Interviewer: The target is a DUF739 domain-containing protein, with this sequence: MDYDLLKVKMKKNKVTYETMAKLLGLTLNGFANKINRTNSSGFYVDEANLIRQKLNLSQEEAFTIFFNN

The starting antibody Fv has a heavy chain (HC) and a light chain (LC), each numbered sequentially: VH: EVQLLESGGGVVQPGGSLRLSCAASGFTISGHSYNWVRQAPGRGLEWVSAISIYLGTTYYADSVKGRFTISRDNSKNTLYLQMNSLRAEDTAVYYCAKHGYEPFGRVKFEYFEYWGQGTLVTVSS VL: DIVMTQSPLSLPVTPGEPASISCRSSQSLLNFFGFNLLDWYLQKPGQSPQLLIYLASYRFSGVPDRFSGSGSGTDFTLKISRVEAEDVGVYYCMQKLQYPYTFGQGTRLEIK

A model of the two together, with the target as the first chain:
């Protein structure tokens, strides 16, 4: 399952991959691999918590993005 | 296979210093979070310190803050705990622990999956 | 700091009988996503701790199904449906909601 809704929320909030990568302590390529699920990569729950804080997501939005199949 | 091996324990006088090492094998230590957990003789577990994957941020229990420093050396594949100004209450077996991860939905949860065998630090005059 | 309180601290059990261990936290362990950030560990005599249950209720790989975890928020329980000799050791709950991570005092399970 891709992080398609996350990409939408980032675009709406004008948060770039570079900005989010810096927040998470990742390289730009490292962030791109996670958000695109390259080699089954994905965010750790601590990363997900930082992302939802940055984007000011509601609990429902965050759950849909990170836990809904 | 994933292994963690602690070393550097020993007997030291109060006010002394020791550096504990945690050598990793079967994986590269970069890109992971690590913890030190200690257990005084006949007592329970006490979390001591962590180094997180994010920005290399370090965390310490209040009982050791300012005296202990957690670090890692990726070229040696080794985690360290520098212990200064040691006190009798620091006497314990020290474990290093690595997070394992379980997927849930699209994210991964961490837990202490891998523990070393422990190294004993005794602080006595 | 989040205080973790276990009871009982000593638990003698006859083999084949159930056992139950309580763990209470000084504040809710629910994270933003609605998961309980509480794990259970067993330390067998002379061994390093090993994970039994994570996120309050999920058995770690290879843990027998006689172990189960339950509870939410501040009250948590570890149950062993039929105690076996290999279950002897000290059981710890640990919160991982926030640093410093904290353990309960431990529950020593012994065969009587």
């Amino acid at each position: 399952m891709d992080y398609d809704l996350l990409k939408v929320k980032m675009k709406k909030n004008k948060v770039t991959y570079e900005t989010m990568a810096k927040l998470l302590g990742l390289t730009l390529n490292g962030f791109a691999n996670k958000i695109n699920r390259t080699n089954s990569s994905g965010f750790y729950v601590d990363e997900a918590n930082l992302i939802r804080q940055k984007l000011n997501l509601s609990q429902e939005e965050a759950f849909t993005i990170f836990f809904n199949n | 296979e994933v292994q963690l091996l602690e070393s550097g324990g020993g007997v030291v006088q109060p006010g002394g210093s020791l550096r504990l090492s945690c050598a990793a094998s079967g994986f590269t230590i970069s890109g992971h979070s690590y913890n030190w957990v200690r257990q005084a003789p006949g007592r329970g577990l006490e979390w001591v310190s962590a180094i997180s994957i994010y920005l290399g941020t370090t965390y310490y229990a209040d009982s050791v803050k300012g005296r202990f420093t957690i670090s890692r050396d990726n070229s040696k594949n080794t985690l360290y705990l520098q212990m200064n100004s040691l006190r009798a209450e620091d006497t314990a077996v020290y474990y290093c622990a690595k997070h394992g991860y379980e997927p849930f939905g699209r994210v991964k949860f961490e837990y202490f999956e891998y523990w070393g065998q422990g190294t004993l630090v005794t602080v006595s005059s | 700091d989040i205080v973790m309180t276990q009871s009982p601290l000593s638990l003698p059990v006859t083999p084949g009988e159930p056992a139950s261990i309580s763990c209470r936290s000084s504040q809710s362990l629910l994270n933003f996503f609605g998961f309980n950030l509480l794990d259970w560990y067993l330390q067998k005599p002379g061994q390093s701790p090993q994970l039994l249950i994570y996120l309050a209720s999920y058995r770690f790989s290879g843990v027998p199904d006689r172990f189960s975890g339950s509870g939410s928020g501040t009250d948590f329980t570890l149950k062993i449906s039929r105690v076996e000799a290999e279950d002897v050791g000290v059981y710890y709950c640990m919160q991982k909601l926030q640093y410093p991570y904290t353990f309960g005092q431990g529950t020593r399970l012994e065969i009587k």

Designer: All structures and binding effects here are computed rather than measured, so they may be mistaken.

Interviewer: What does LC F32Y do?

Designer: It underperforms the starting design in silico. LC Phe32 rests against target Arg52, Ser58, Gln59 and Ala62, and its backbone hydrogen-bonds to Gln59. The variant cannot be placed reliably, so it is only an inference that the added hydroxyl fits poorly.

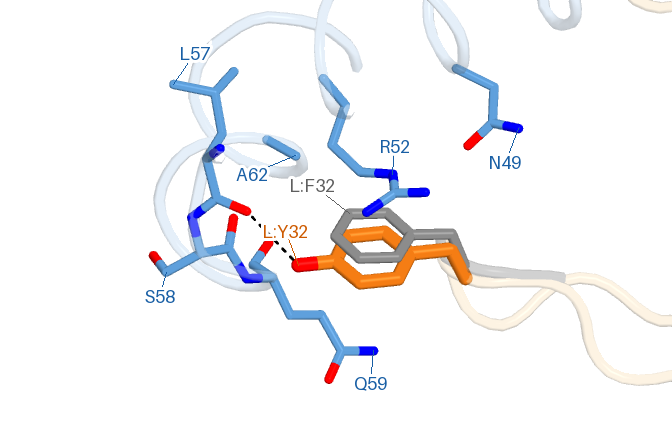
LC F32Y near target Arg52, Gln59 and Ala62, with the old side chain gray, the new one orange and target residues blue. These views use one predicted model apiece and draw its polar contacts as dashes; a bond that most other predictions lack is treated as absent in the text.

Interviewer: What about LC F32L with HC G105A?

Designer: The predicted effect is negative. HC Gly105 grazes target Phe66, Phe67 and Asn69, where a methyl group might crowd the loop, while leucine gives up the flat ring at LC 32. The new contacts are uncertain, and either mutation could be responsible.

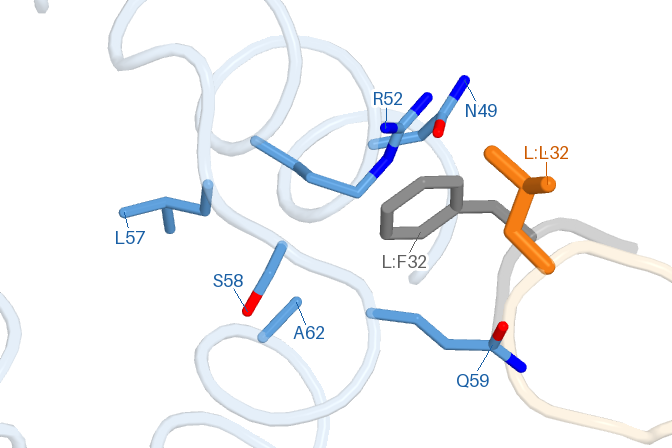
LC F32L beside target Arg52, Ser58 and Gln59.

Interviewer: And next door, LC F33G?

Designer: It is predicted to be harmful. LC Phe33 covers a largely hydrophobic target patch of Val45, Ala48, Asn49, Ala62, Phe66 and Phe67. No dependable complex emerges, but glycine would presumably leave that patch uncovered and loosen the loop.

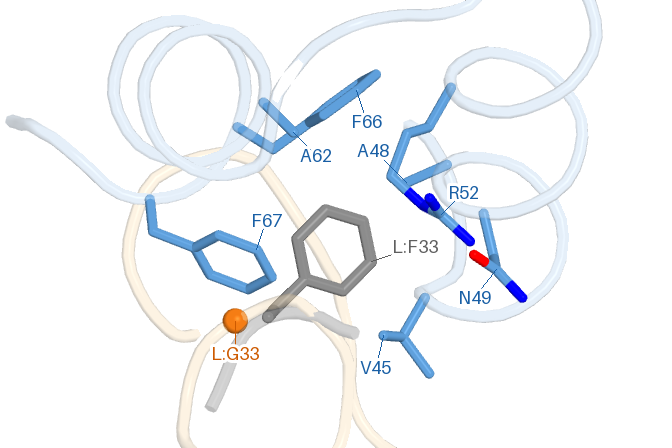
LC F33G with target Val45, Ala48, Phe66 and Phe67.

Interviewer: How do HC V107D and F109Y fare together in CDR-H3?

Designer: The variant is inferior by the score. HC Val107 contacts target Phe66 and Phe67, and HC Phe109 contacts target Val45 and Phe67. Burying a carboxylate or hydroxyl there is probably costly, though the new arrangement is unclear and the two effects cannot be separated.

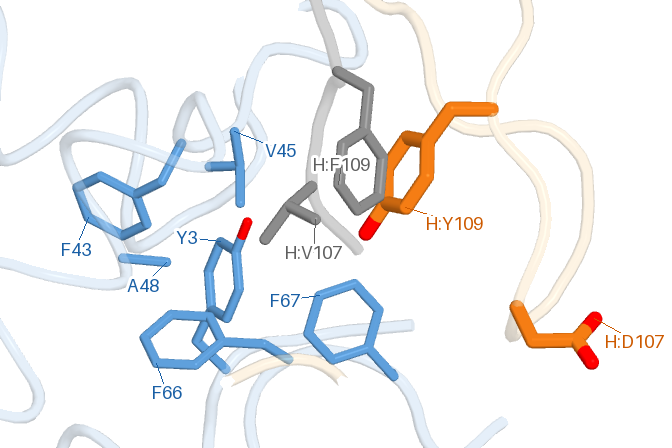
HC V107D and F109Y, overlaid on the earlier pose, near target Val45, Phe66 and Phe67.

Interviewer: What happens with HC E110R and LC F35Y?

Designer: The pair is predicted to be harmless, but brings no gain and is not kept. HC Glu110 sits near the like-charged target Asp46, whereas arginine forms a salt bridge with it and contacts target Tyr44. LC 35 still touches target Phe67. Meanwhile HC Tyr54 trades target Asp46 and Glu47 for Leu26 and Thr27, so gains and losses may cancel.

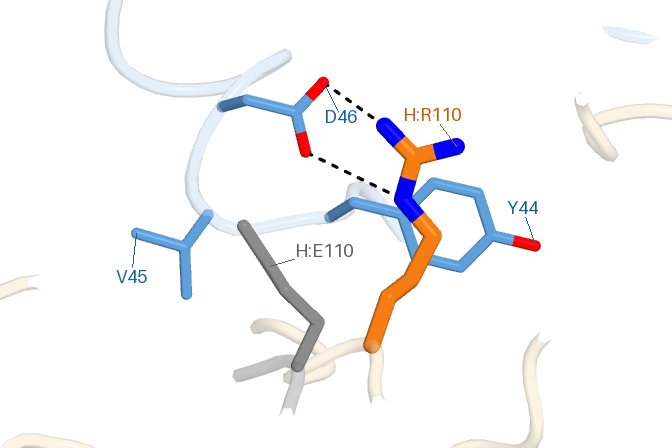
HC E110R beside target Tyr44, Val45 and Asp46.

Interviewer: And a larger ring in CDR-H2, HC Y54W?

Designer: It is about level by the score, so the starting design remains the running best. HC Tyr54 lies against target Asp46 and Glu47, hydrogen-bonding to the latter's backbone. Tryptophan contacts target Leu50 instead, apparently an even exchange.

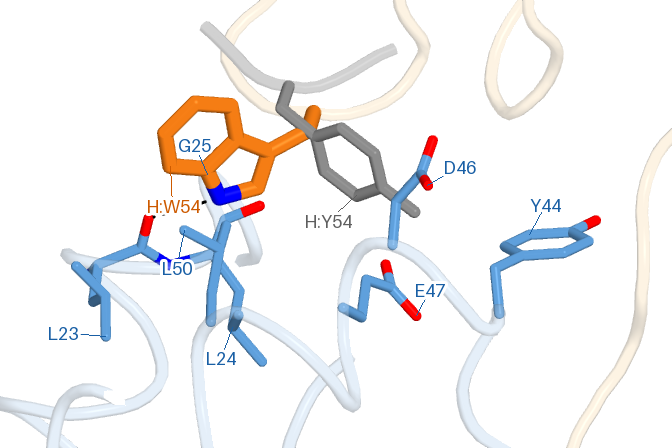
HC Y54W near target Asp46, Glu47 and Leu50.

Interviewer: What comes of LC F33M with LC F35Y?

Designer: This combination underperforms in silico, and its binding geometry is unresolved. Both original rings touch target Phe67. Since LC F35Y is tolerated in another pairing, I suspect that flexible methionine cannot match the broad coverage of LC Phe33, but this variant does not isolate it.

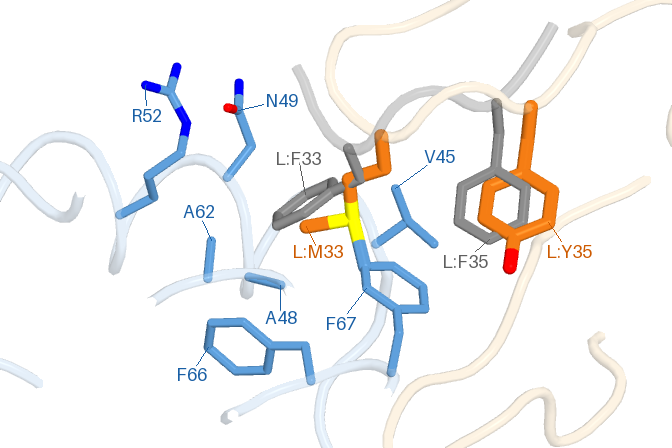
LC F33M and F35Y with target Val45, Phe66 and Phe67.

Interviewer: How about HC R106G with HC F112L?

Designer: The predicted effect is positive, and both enter the running best. HC Arg106 hydrogen-bonds to the target backbone at Asp2, Thr64, Ile65 and Asn68, but lies near the positive target Arg37. Glycine loses those bonds while keeping main-chain bonds to target Tyr3 and Phe66. Relief of repulsion may outweigh the loss. HC 112 has no lasting target contact before or after, yet could contribute indirectly.

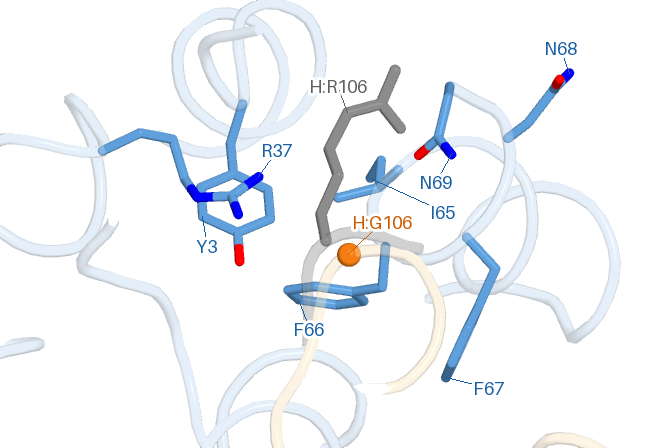
HC R106G among target Tyr3, Arg37 and Phe66.

Interviewer: On that background, what do HC K108T and LC F35W do?

Designer: They are predicted to be very harmful. HC Lys108 pairs its backbone with target Phe43 and Val45 and leans on Tyr44, while LC Phe35 meets target Phe67. Branched threonine might disturb the pairing, or tryptophan might be too bulky, but there is no trustworthy structure to show either.

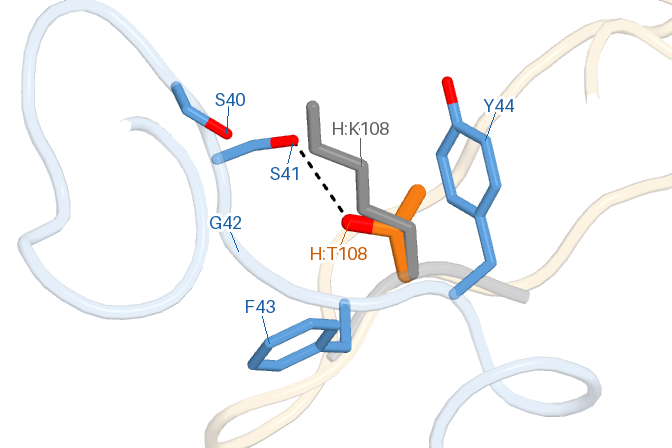
HC K108T alongside target Gly42, Phe43 and Tyr44.

Interviewer: And HC Y54L with LC N31R?

Designer: By the score, that is inferior to the running best. It removes the HC ring touching target Asp46 and Glu47, and puts a long, charged side chain where LC Asn31 just brushes target Val45. With the variant's placement in doubt, the cause stays open.

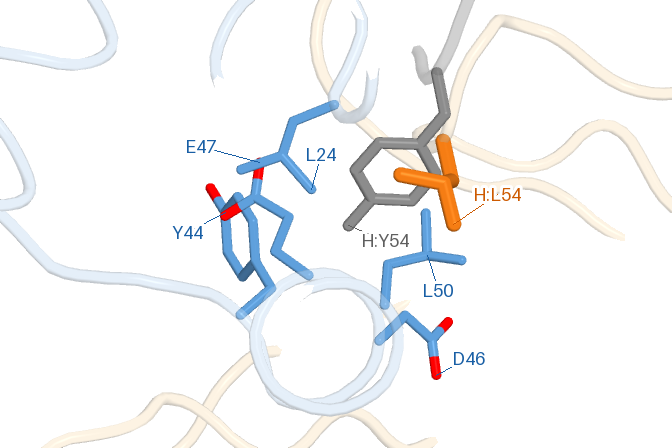
HC Y54L near target Tyr44, Asp46 and Glu47.

Interviewer: What does LC L37M do alone?

Designer: It outperforms the running best in silico by a wide margin and is carried forward. LC Leu37 makes no consistent target contact, and methionine only just reaches target Val45. That hardly explains so large a gain, though the flexible side chain may help neighboring binder residues settle.

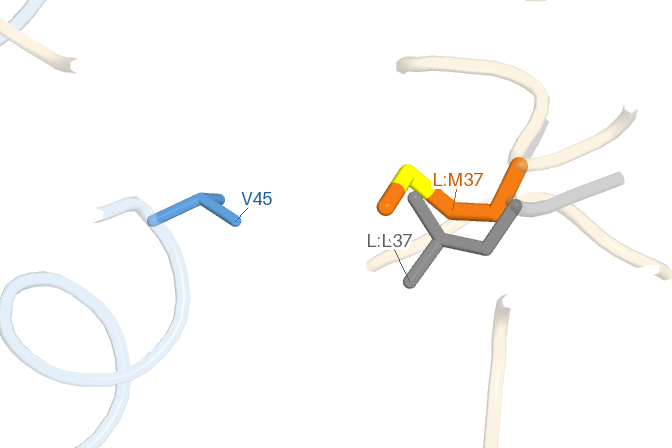
LC L37M and target Val45.

Interviewer: What if LC M37S is combined with HC Y101V?

Designer: The predicted effect is strongly negative. Serine loses the light touch on target Val45, and HC Leu55 leaves target Gly25. Valine at HC 101 still contacts target Tyr44, as tyrosine does. Both side chains shrink, so either could leave the interface less well supported.

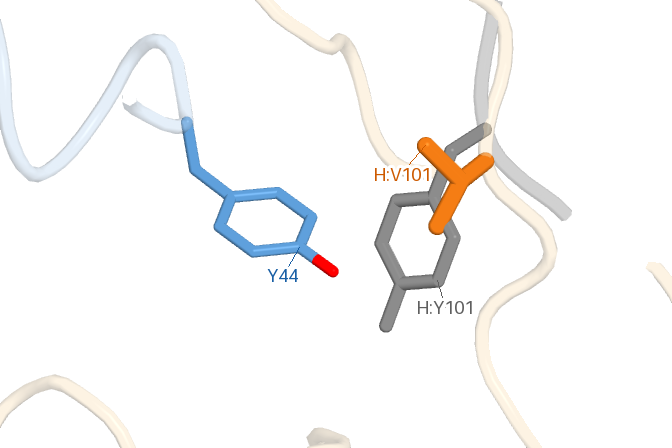
HC Y101V and target Tyr44.

Interviewer: How does HC G105S with LC F35M turn out?

Designer: It is far inferior by the score. In the running best, HC Gly105 skims target Met1, Phe66 and Phe67, and LC Phe35 sits against target Phe63 and Phe67. The new contacts cannot be trusted. The HC loop may need glycine's flexibility, or the target's aromatic patch may prefer a ring.

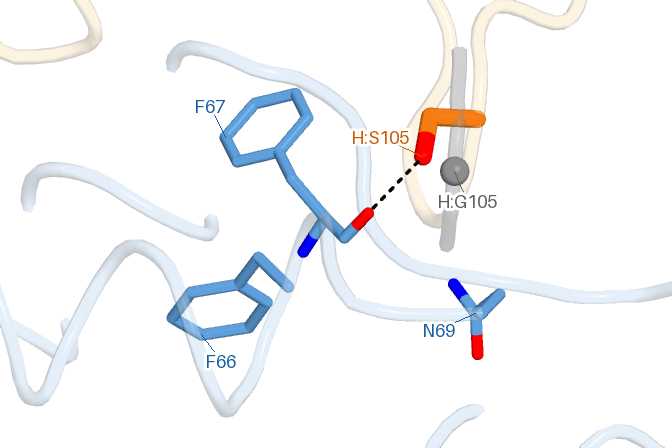
HC G105S near target Phe66, Phe67 and Asn69.

Interviewer: What about two aspartates, HC L55D and LC N31D?

Designer: Together they are predicted to be harmful. HC 55 loses its contact with target Gly25, and HC Tyr54 shifts from target Tyr44 toward Leu24 and Leu50. LC 31 still only grazes target Val45. Lost leucine packing is one plausible cause, and added charge beside a nonpolar surface is another.

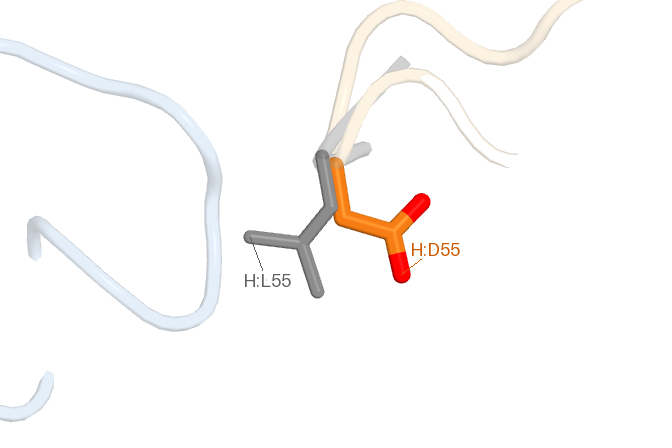
HC L55D, with the old binder overlaid on the new pose and no target residue near enough to draw.

Interviewer: And HC Y54N with HC P103L?

Designer: This variant is superior by the score and becomes the running best. Where HC Tyr54 lies against target Tyr44, Asp46 and Glu47, asparagine hydrogen-bonds to target Glu47 and the Leu24 backbone, and fits against Gly25 and Leu26. A small amide seems suited to these polar groups. However, HC Leu103 may contribute too, lightly touching target Ser41 where proline has no stable contact. HC Gly106 also swaps its bond to target Tyr3 for a backbone bond with target Phe43.

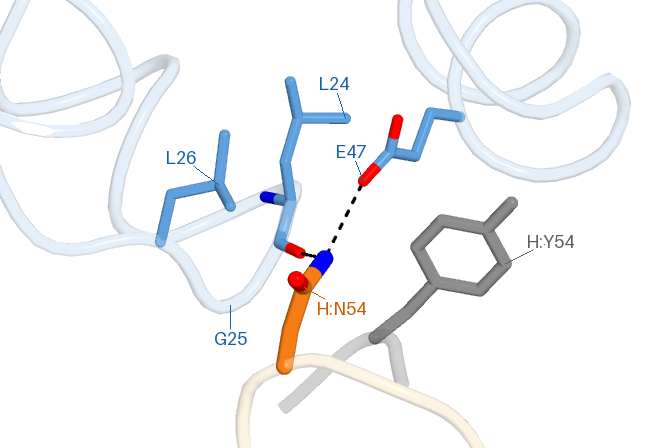
HC Y54N, with the old binder overlaid on the new pose, beside target Leu24, Gly25, Leu26 and Glu47.

Interviewer: What does HC F109T do?

Designer: It underperforms badly in silico. HC Phe109 spans target Val45 and Phe67, whereas threonine scarcely reaches Val45. HC Gly106 also loses its bond to target Phe43, and HC Lys108 its packing there, suggesting that the ring both covers hydrophobic surface and positions the loop.

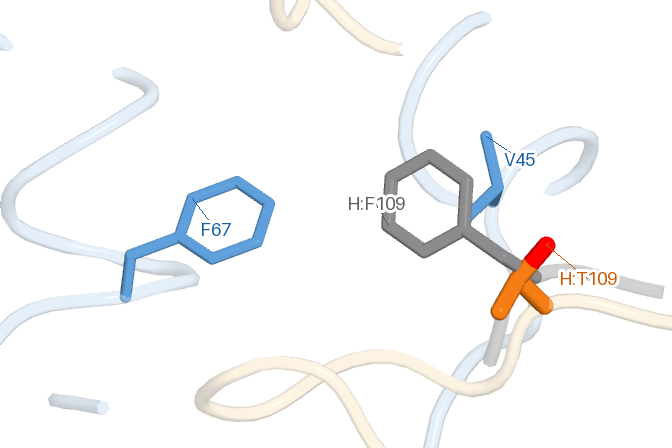
HC F109T with target Val45 and Phe67.

Interviewer: Which design is best overall?

Designer: The one carrying HC Y54N, P103L, R106G and F112L with LC L37M. It is far superior to the start by the score, and its interface is predicted with confidence. Its sequence is: VH: EVQLLESGGGVVQPGGSLRLSCAASGFTISGHSYNWVRQAPGRGLEWVSAISINLGTTYYADSVKGRFTISRDNSKNTLYLQMNSLRAEDTAVYYCAKHGYELFGGVKFEYLEYWGQGTLVTVSS VL: DIVMTQSPLSLPVTPGEPASISCRSSQSLLNFFGFNMLDWYLQKPGQSPQLLIYLASYRFSGVPDRFSGSGSGTDFTLKISRVEAEDVGVYYCMQKLQYPYTFGQGTRLEIK

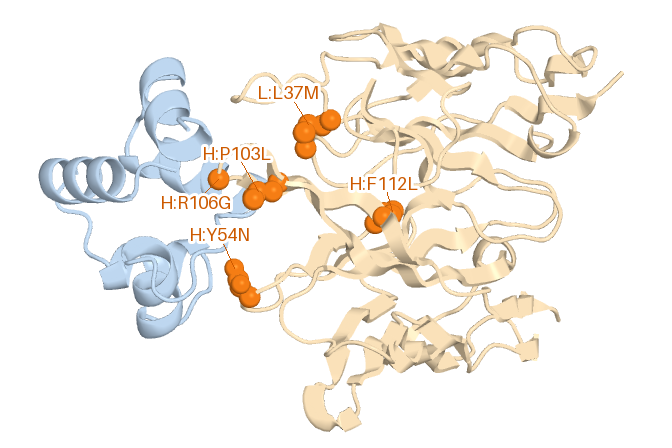
The final complex, with the target pale blue, the binder pale orange and side chains that differ from the start as orange spheres.

Interviewer: So what does this target want from a binder?

Designer: The predictions favor hydrophobic cover over target Val45, Ala48, Phe66 and Phe67. The evidence is clearest for phenylalanine at HC 109 and LC 33, with HC Val107 and LC Phe35 supported only by paired mutations. They also favor phenylalanine at LC 32, against target Arg52 and Gln59, and methionine at LC 37.

HC 106 and 108 supply backbone bonds to target Phe43, Val45 and Phe66, and HC Ile53 and Lys108 rest on target Tyr44. Paired mutations point toward glycine at HC 105 and 106, and toward asparagine at HC 54 and leucine at HC 55 beside target Gly25.

The predictions discourage shrinking the central rings, adding a hydroxyl at LC 32, or putting aspartate in place of hydrophobic contacts. An extra salt bridge does not guarantee better predicted binding.